# Redesigning a minibinder for a DUF4351 domain-containing protein

The target is a DUF4351 domain-containing protein from Eubacteriales.

Target sequence: MQSPIYQEWVKEERAEAEEKGRVEGRVETKQEDICKFLARRFGIDSAETQEKVQQLTNLEILDNVLTELFVANSLEEAQHVIKEGLNKYLQ

Starting binder: MAAEIIKSIFRYRAQMMFKRLDAFSEKREEDEDEEALDDLHDELLDMAIDESDKAQEFLNKLEEEEKKEEKSS

All structures and binding outcomes here are computed predictions, and none has been measured in an assay.

1. The first round pairs E26->W with S52->M. The binder's loop residue E26 rests against target R22, while S52, in helix 2, touches target F37 and F70 and hydrogen-bonds to R41 and the F70 backbone. Is a colleague right to expect weaker binding? Yes, predicted binding is far weaker, and the starting design remains the parent. No reliable pose emerges. Methionine may be unable to fill serine's snug polar site, but either replacement could be responsible.

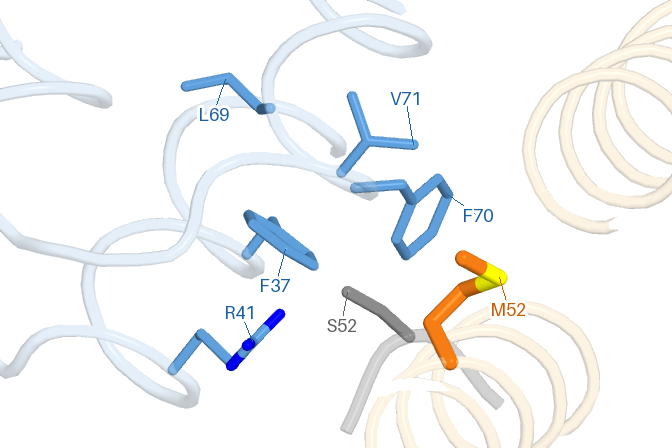
S52->M beside target F37, R41 and F70, with the old side chain gray, the new one orange and target residues blue. The close-ups each come from a single predicted structure, whose polar contacts are dashed; the text follows the consensus of the predictions, so the two can differ.

2. Q56, in helix 2, lies against target N73. Does Q56->V help, hurt or make no difference? It helps predicted binding, and this design becomes the parent. Valine keeps N73 and adds target V71, probably a good partner for a compact nonpolar side chain. The gain comes although binder D42 loses its salt bridge to target R40, and S52 its backbone hydrogen bond to R41.

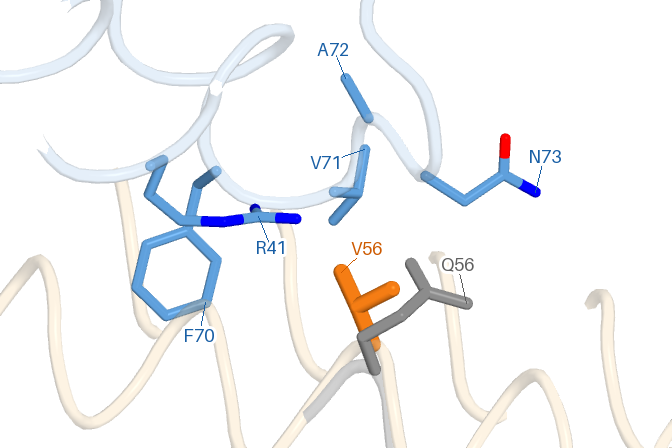
Q56->V near target V71 and N73.

3. S25, in helix 1, only grazes target T29. Does S25->R improve binding? No, the prediction is roughly neutral, and the parent stays. Arginine leans on T29 and hydrogen-bonds to it, but perhaps gains little over bonding to water.

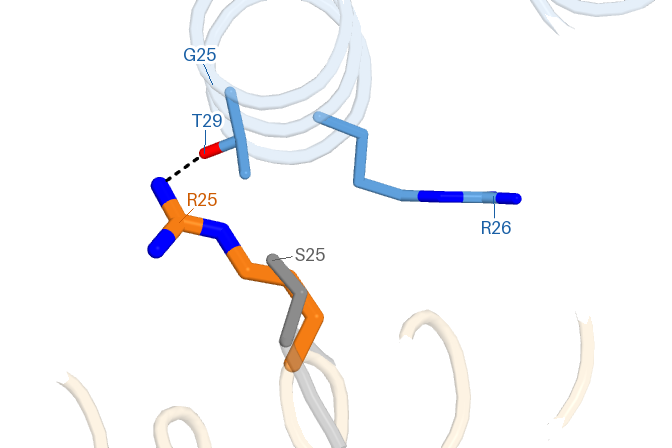
S25->R near target R26 and T29.

4. The binder's loop residue R28 hydrogen-bonds to target T29. Does R28->K give a stronger binder, a weaker one or no change? No real change is predicted, so arginine stays. Lysine makes no lasting contact, which again suggests that a bond to T29 is worth little.

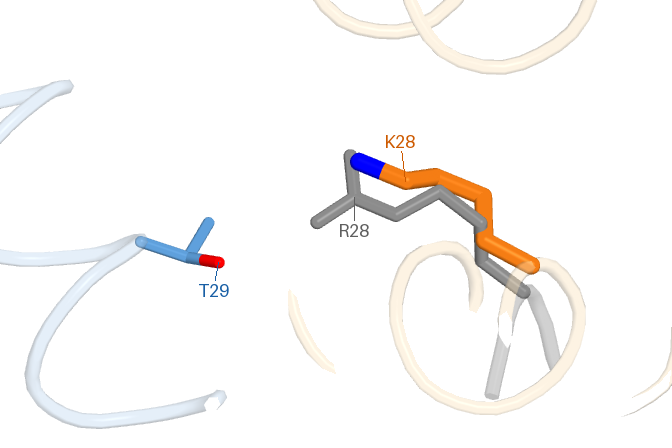
R28->K beside target T29.

5. M17, in helix 1, sits against target F70. Does M17->L damage binding? It doesn't; predicted binding holds steady, and the parent is kept. Leucine meets the same ring, apparently supplying an equivalent nonpolar surface.

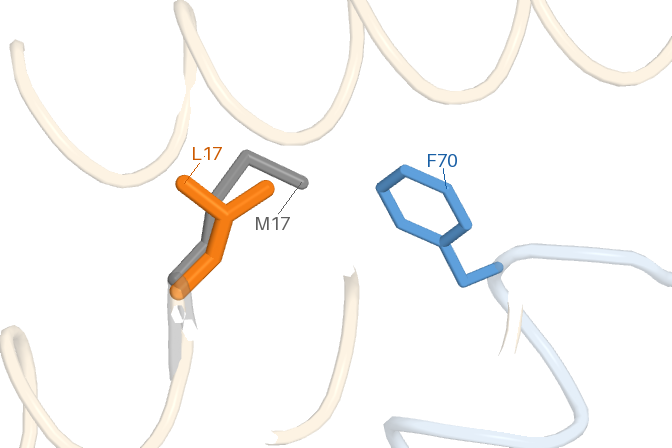
M17->L beside target F70.

6. The binder's loop residue E29 brushes target R22, G25 and R26. A colleague expects E29->M to bind more poorly; do you agree? Predicted binding is in fact comparable, and E29 remains. Methionine settles against R22, a contact that seems too peripheral to matter.

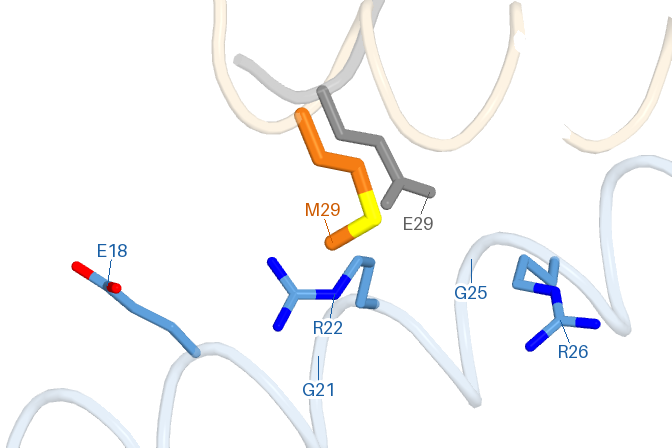
E29->M near target R22, G25 and R26.

7. L45, in helix 2, lies against target D33 and K36. How would you rate L45->W: helpful, harmful or neutral? It hurts predicted binding greatly and is discarded. Tryptophan reaches target F37 and L66 as well, but binder A14 loses target T67, and binder H41 loses its hydrogen bond to D33. The large ring probably wedges the surfaces apart.

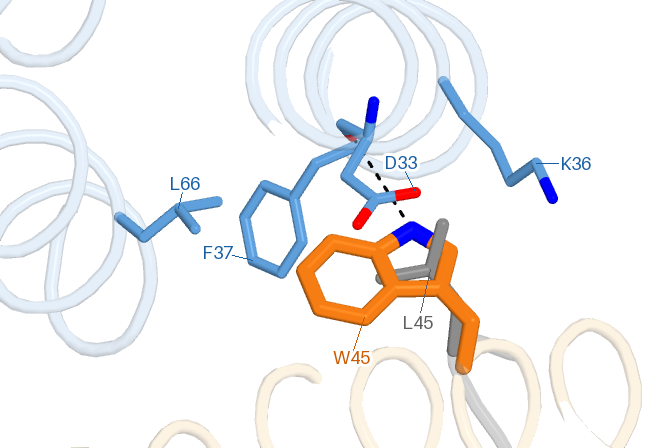
L45->W among target D33, K36, F37 and L66.

8. A48, in helix 2, scarcely reaches target F70. Is binding improved by A48->I? Yes, it is predicted to be stronger, and this is the new parent. Isoleucine presses against F70, plausibly filling space that alanine leaves empty. Binder A55 also gains contact with F70, and binder E26 forms a salt bridge with target R26, while binder A14 lets go of T67 and F18 of F70.

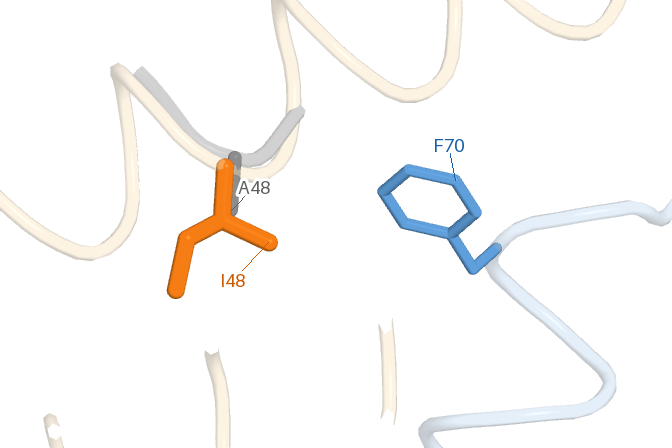
A48->I beside target F70.

9. D53, in helix 2, forms a salt bridge with target R41. Where does D53->Q belong: stronger, weaker or unchanged? Unchanged, by prediction, so it is not adopted. Glutamine hydrogen-bonds to R41 instead, suggesting that a negative charge is unnecessary here.

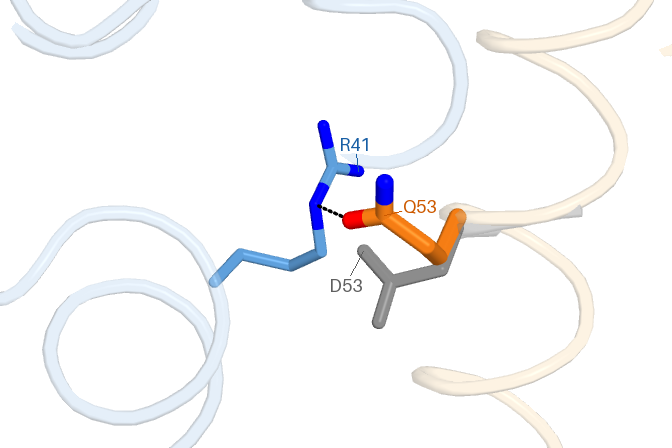
D53->Q beside target R41.

10. This round combines M17->F and D50->L. M17 touches target F70, and D50, in helix 2, forms a salt bridge with target R40. Does the pair damage binding? It doesn't; predicted binding is stable, and neither replacement is kept. Phenylalanine still meets F70, while L50 has no steady partner. Binder A14 regains T67, and S52 trades packing against F37 for R41. Both positions appear tolerant, although opposing effects could be cancelling.

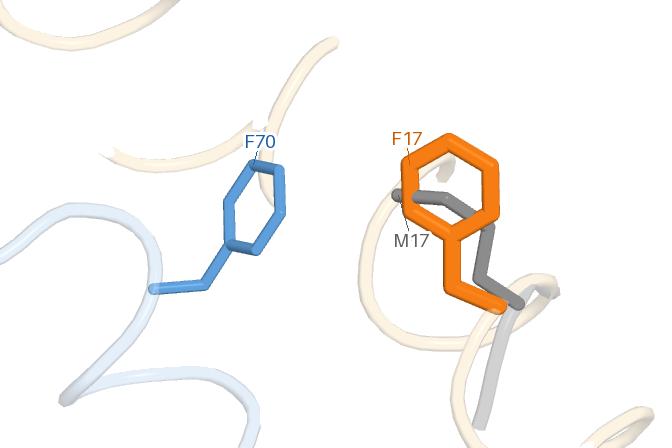
M17->F beside target F70.

11. A14, in helix 1, rests on target F70. Is it true, as a colleague suspects, that A14->I binds more poorly than the parent? Yes, far more poorly in the prediction, so alanine stays. Isoleucine still touches F70, but binder M17 loses that ring, F18 exchanges target F37 for F70, and I49 loses target R41. Binder D22 also comes close to the like-charged target D63, while binder E29 picks up target R22. The extra bulk seems to shift the binder out of register.

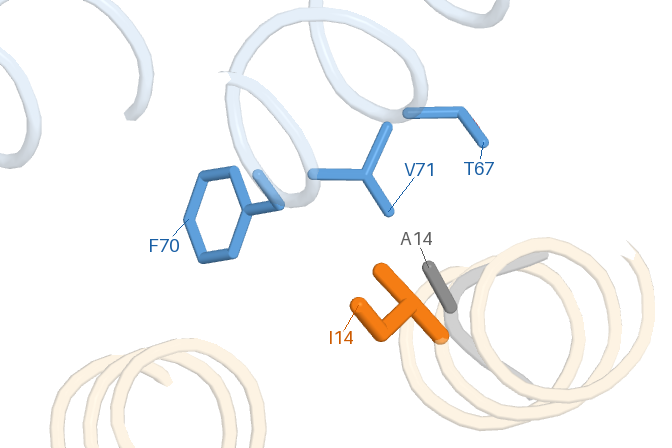
A14->I near target T67, F70 and V71.

12. The binder's D22, in helix 1, forms salt bridges with target R26 and K30. Would D22->S help, hurt or be neutral? It is predicted to be neutral, and the parent stands. Serine hydrogen-bonds to K30, and binder A14 regains T67. A polar group may suffice, since salt bridges near solvent often contribute little.

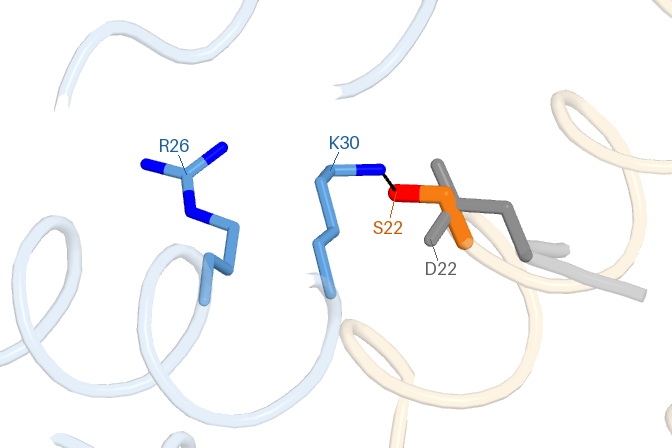
D22->S near target R26 and K30.

13. L21->M and S52->I come together. L21, in helix 1, makes only glancing contact with target D33; S52 touches F37 and F70 and hydrogen-bonds to R41 and the F70 backbone. Do they improve binding? No, predicted binding is much worse, and both are dropped. As in round 1, no dependable pose is found. Both rounds put a larger nonpolar residue at position 52, which casts suspicion on it, though neither tests it alone.

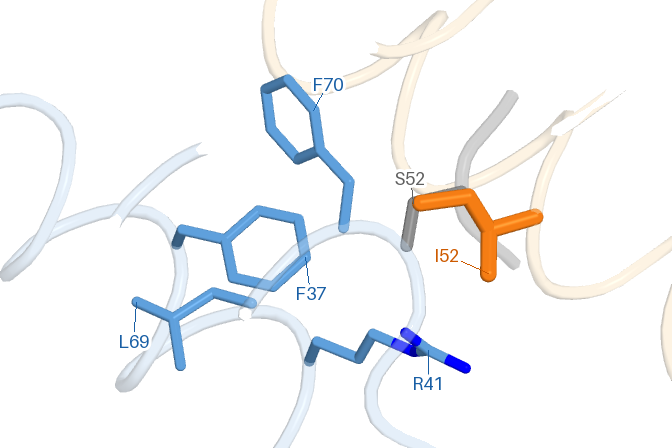
S52->I near target F37, R41 and F70.

14. A14->V puts a side chain smaller than isoleucine where alanine meets target F70. Is the binder stronger, weaker or unchanged? It is predicted to be much weaker, and the parent is retained. Valine touches T67 and F70, binder D53 leans on target R41, and N60 hydrogen-bonds to target N73. Yet M17 again loses F70, and F18 loses F37. Even this small branched side chain appears too bulky.

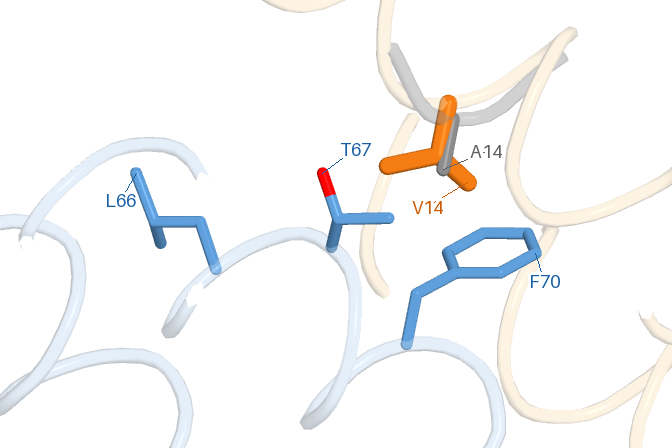
A14->V near target L66, T67 and F70.

15. D46, in helix 2, forms a salt bridge with target R40. Does D46->M harm binding? It doesn't; the prediction is about level, and D46 stays. Methionine lies along R40, and that packing may make up for the lost charge pairing.

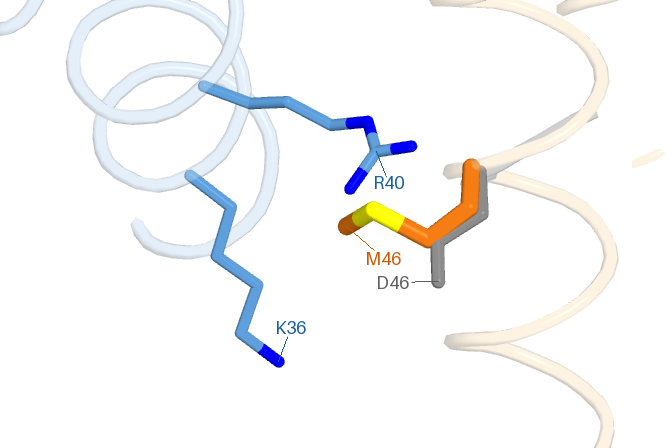
D46->M near target K36 and R40.

16. This round joins A3->F and D53->K. A3, in helix 1, has no steady contact with the target, while D53 forms its salt bridge with R41. Is a colleague right that the variant binds more poorly? No, it is predicted to bind more strongly, and both replacements enter the parent. F3 stays clear of the target, K53 lies against R41, and S52 loses contact with F37. These contacts do not explain the gain, especially with lysine beside a like charge, and neither replacement can be credited alone.

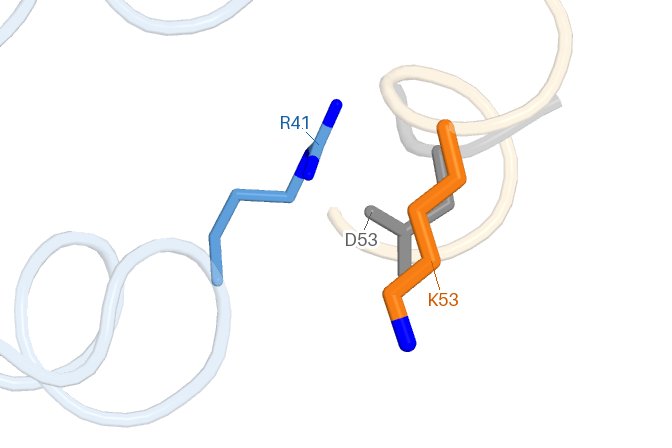
D53->K beside target R41.

17. S8, in helix 1, has no regular partner on the target. Is S8->D helpful, harmful or neutral? Neutral in the prediction, so serine is kept. Aspartate finds no partner either, which probably explains the indifference, although binder H41 stops packing against target D33.

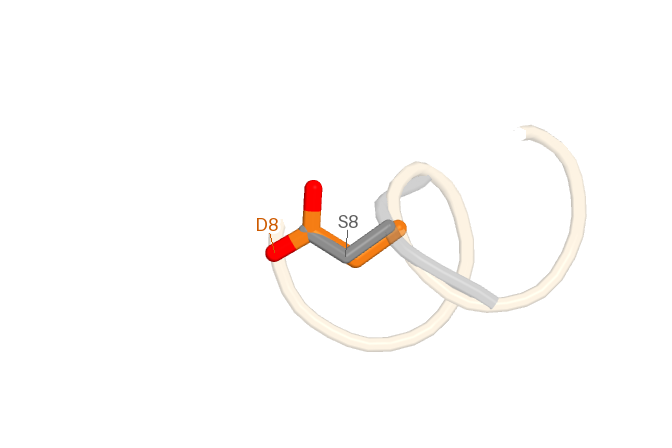
S8->D, with no target residue close enough to be drawn.

18. A14->V is tried on the parent that now carries F3 and K53, where alanine still rests on target F70. Does it improve binding here? No, predicted binding is much worse, and alanine remains. Valine touches T67 and F70, S52 regains F37, and N60 bonds to N73, but M17 again loses F70 and F18 loses F37. The repeated losses support crowding as the cause.

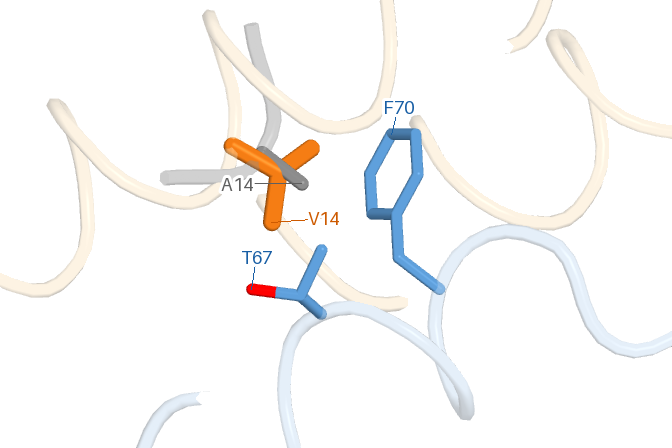
A14->V beside target T67 and F70.

The best design is the parent from round 16, carrying A3->F, A48->I, D53->K and Q56->V. Its modelled interface is confident, and it is predicted to bind far better than the starting design.

Final binder: MAFEIIKSIFRYRAQMMFKRLDAFSEKREEDEDEEALDDLHDELLDMIIDESKKAVEFLNKLEEEEKKEEKSS

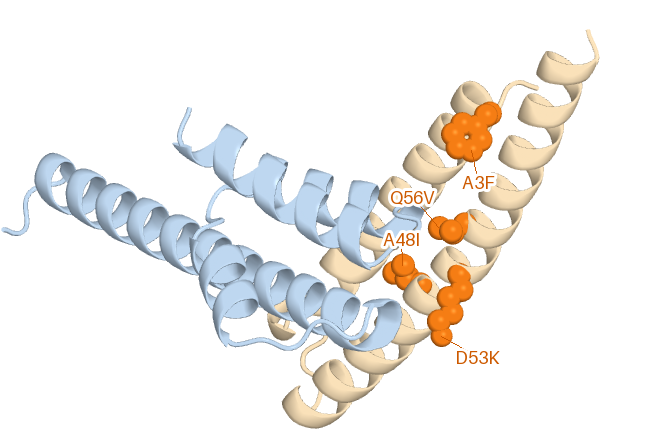
The final complex, with the target pale blue, the binder pale orange and side chains that differ from the start shown as orange spheres.

The predictions favor close nonpolar packing around the target's F70 and V71. Binder positions 14, 17, 48, 51, 52 and 55 surround F70. Isoleucine suits 48, valine suits 56 beside V71 and N73, and 17 accepts methionine, leucine and apparently phenylalanine. Binder F18 and I49 cover target F37, and F18 loses that contact whenever position 14 is enlarged.

The tight sites favor restraint: alanine at 14, leucine at 45 and, less certainly, serine at 52, with its hydrogen bonds to target R41 and the F70 backbone. Avoid valine or isoleucine at 14 and tryptophan at 45, and treat larger nonpolar residues at 52 as risky.

The polar contacts tested are more forgiving. Binder positions 22, 46 and 53, and probably 50, can each give up a salt bridge without a predicted penalty, and changes at 25, 28 and 29 offer no gain. Binder R11, H41 and D42 engage target E68, D33 and K36/R40, respectively, but their importance is untested. Above all, the predictions favor filling the space beside F70 and V71 without crowding the places that already fit.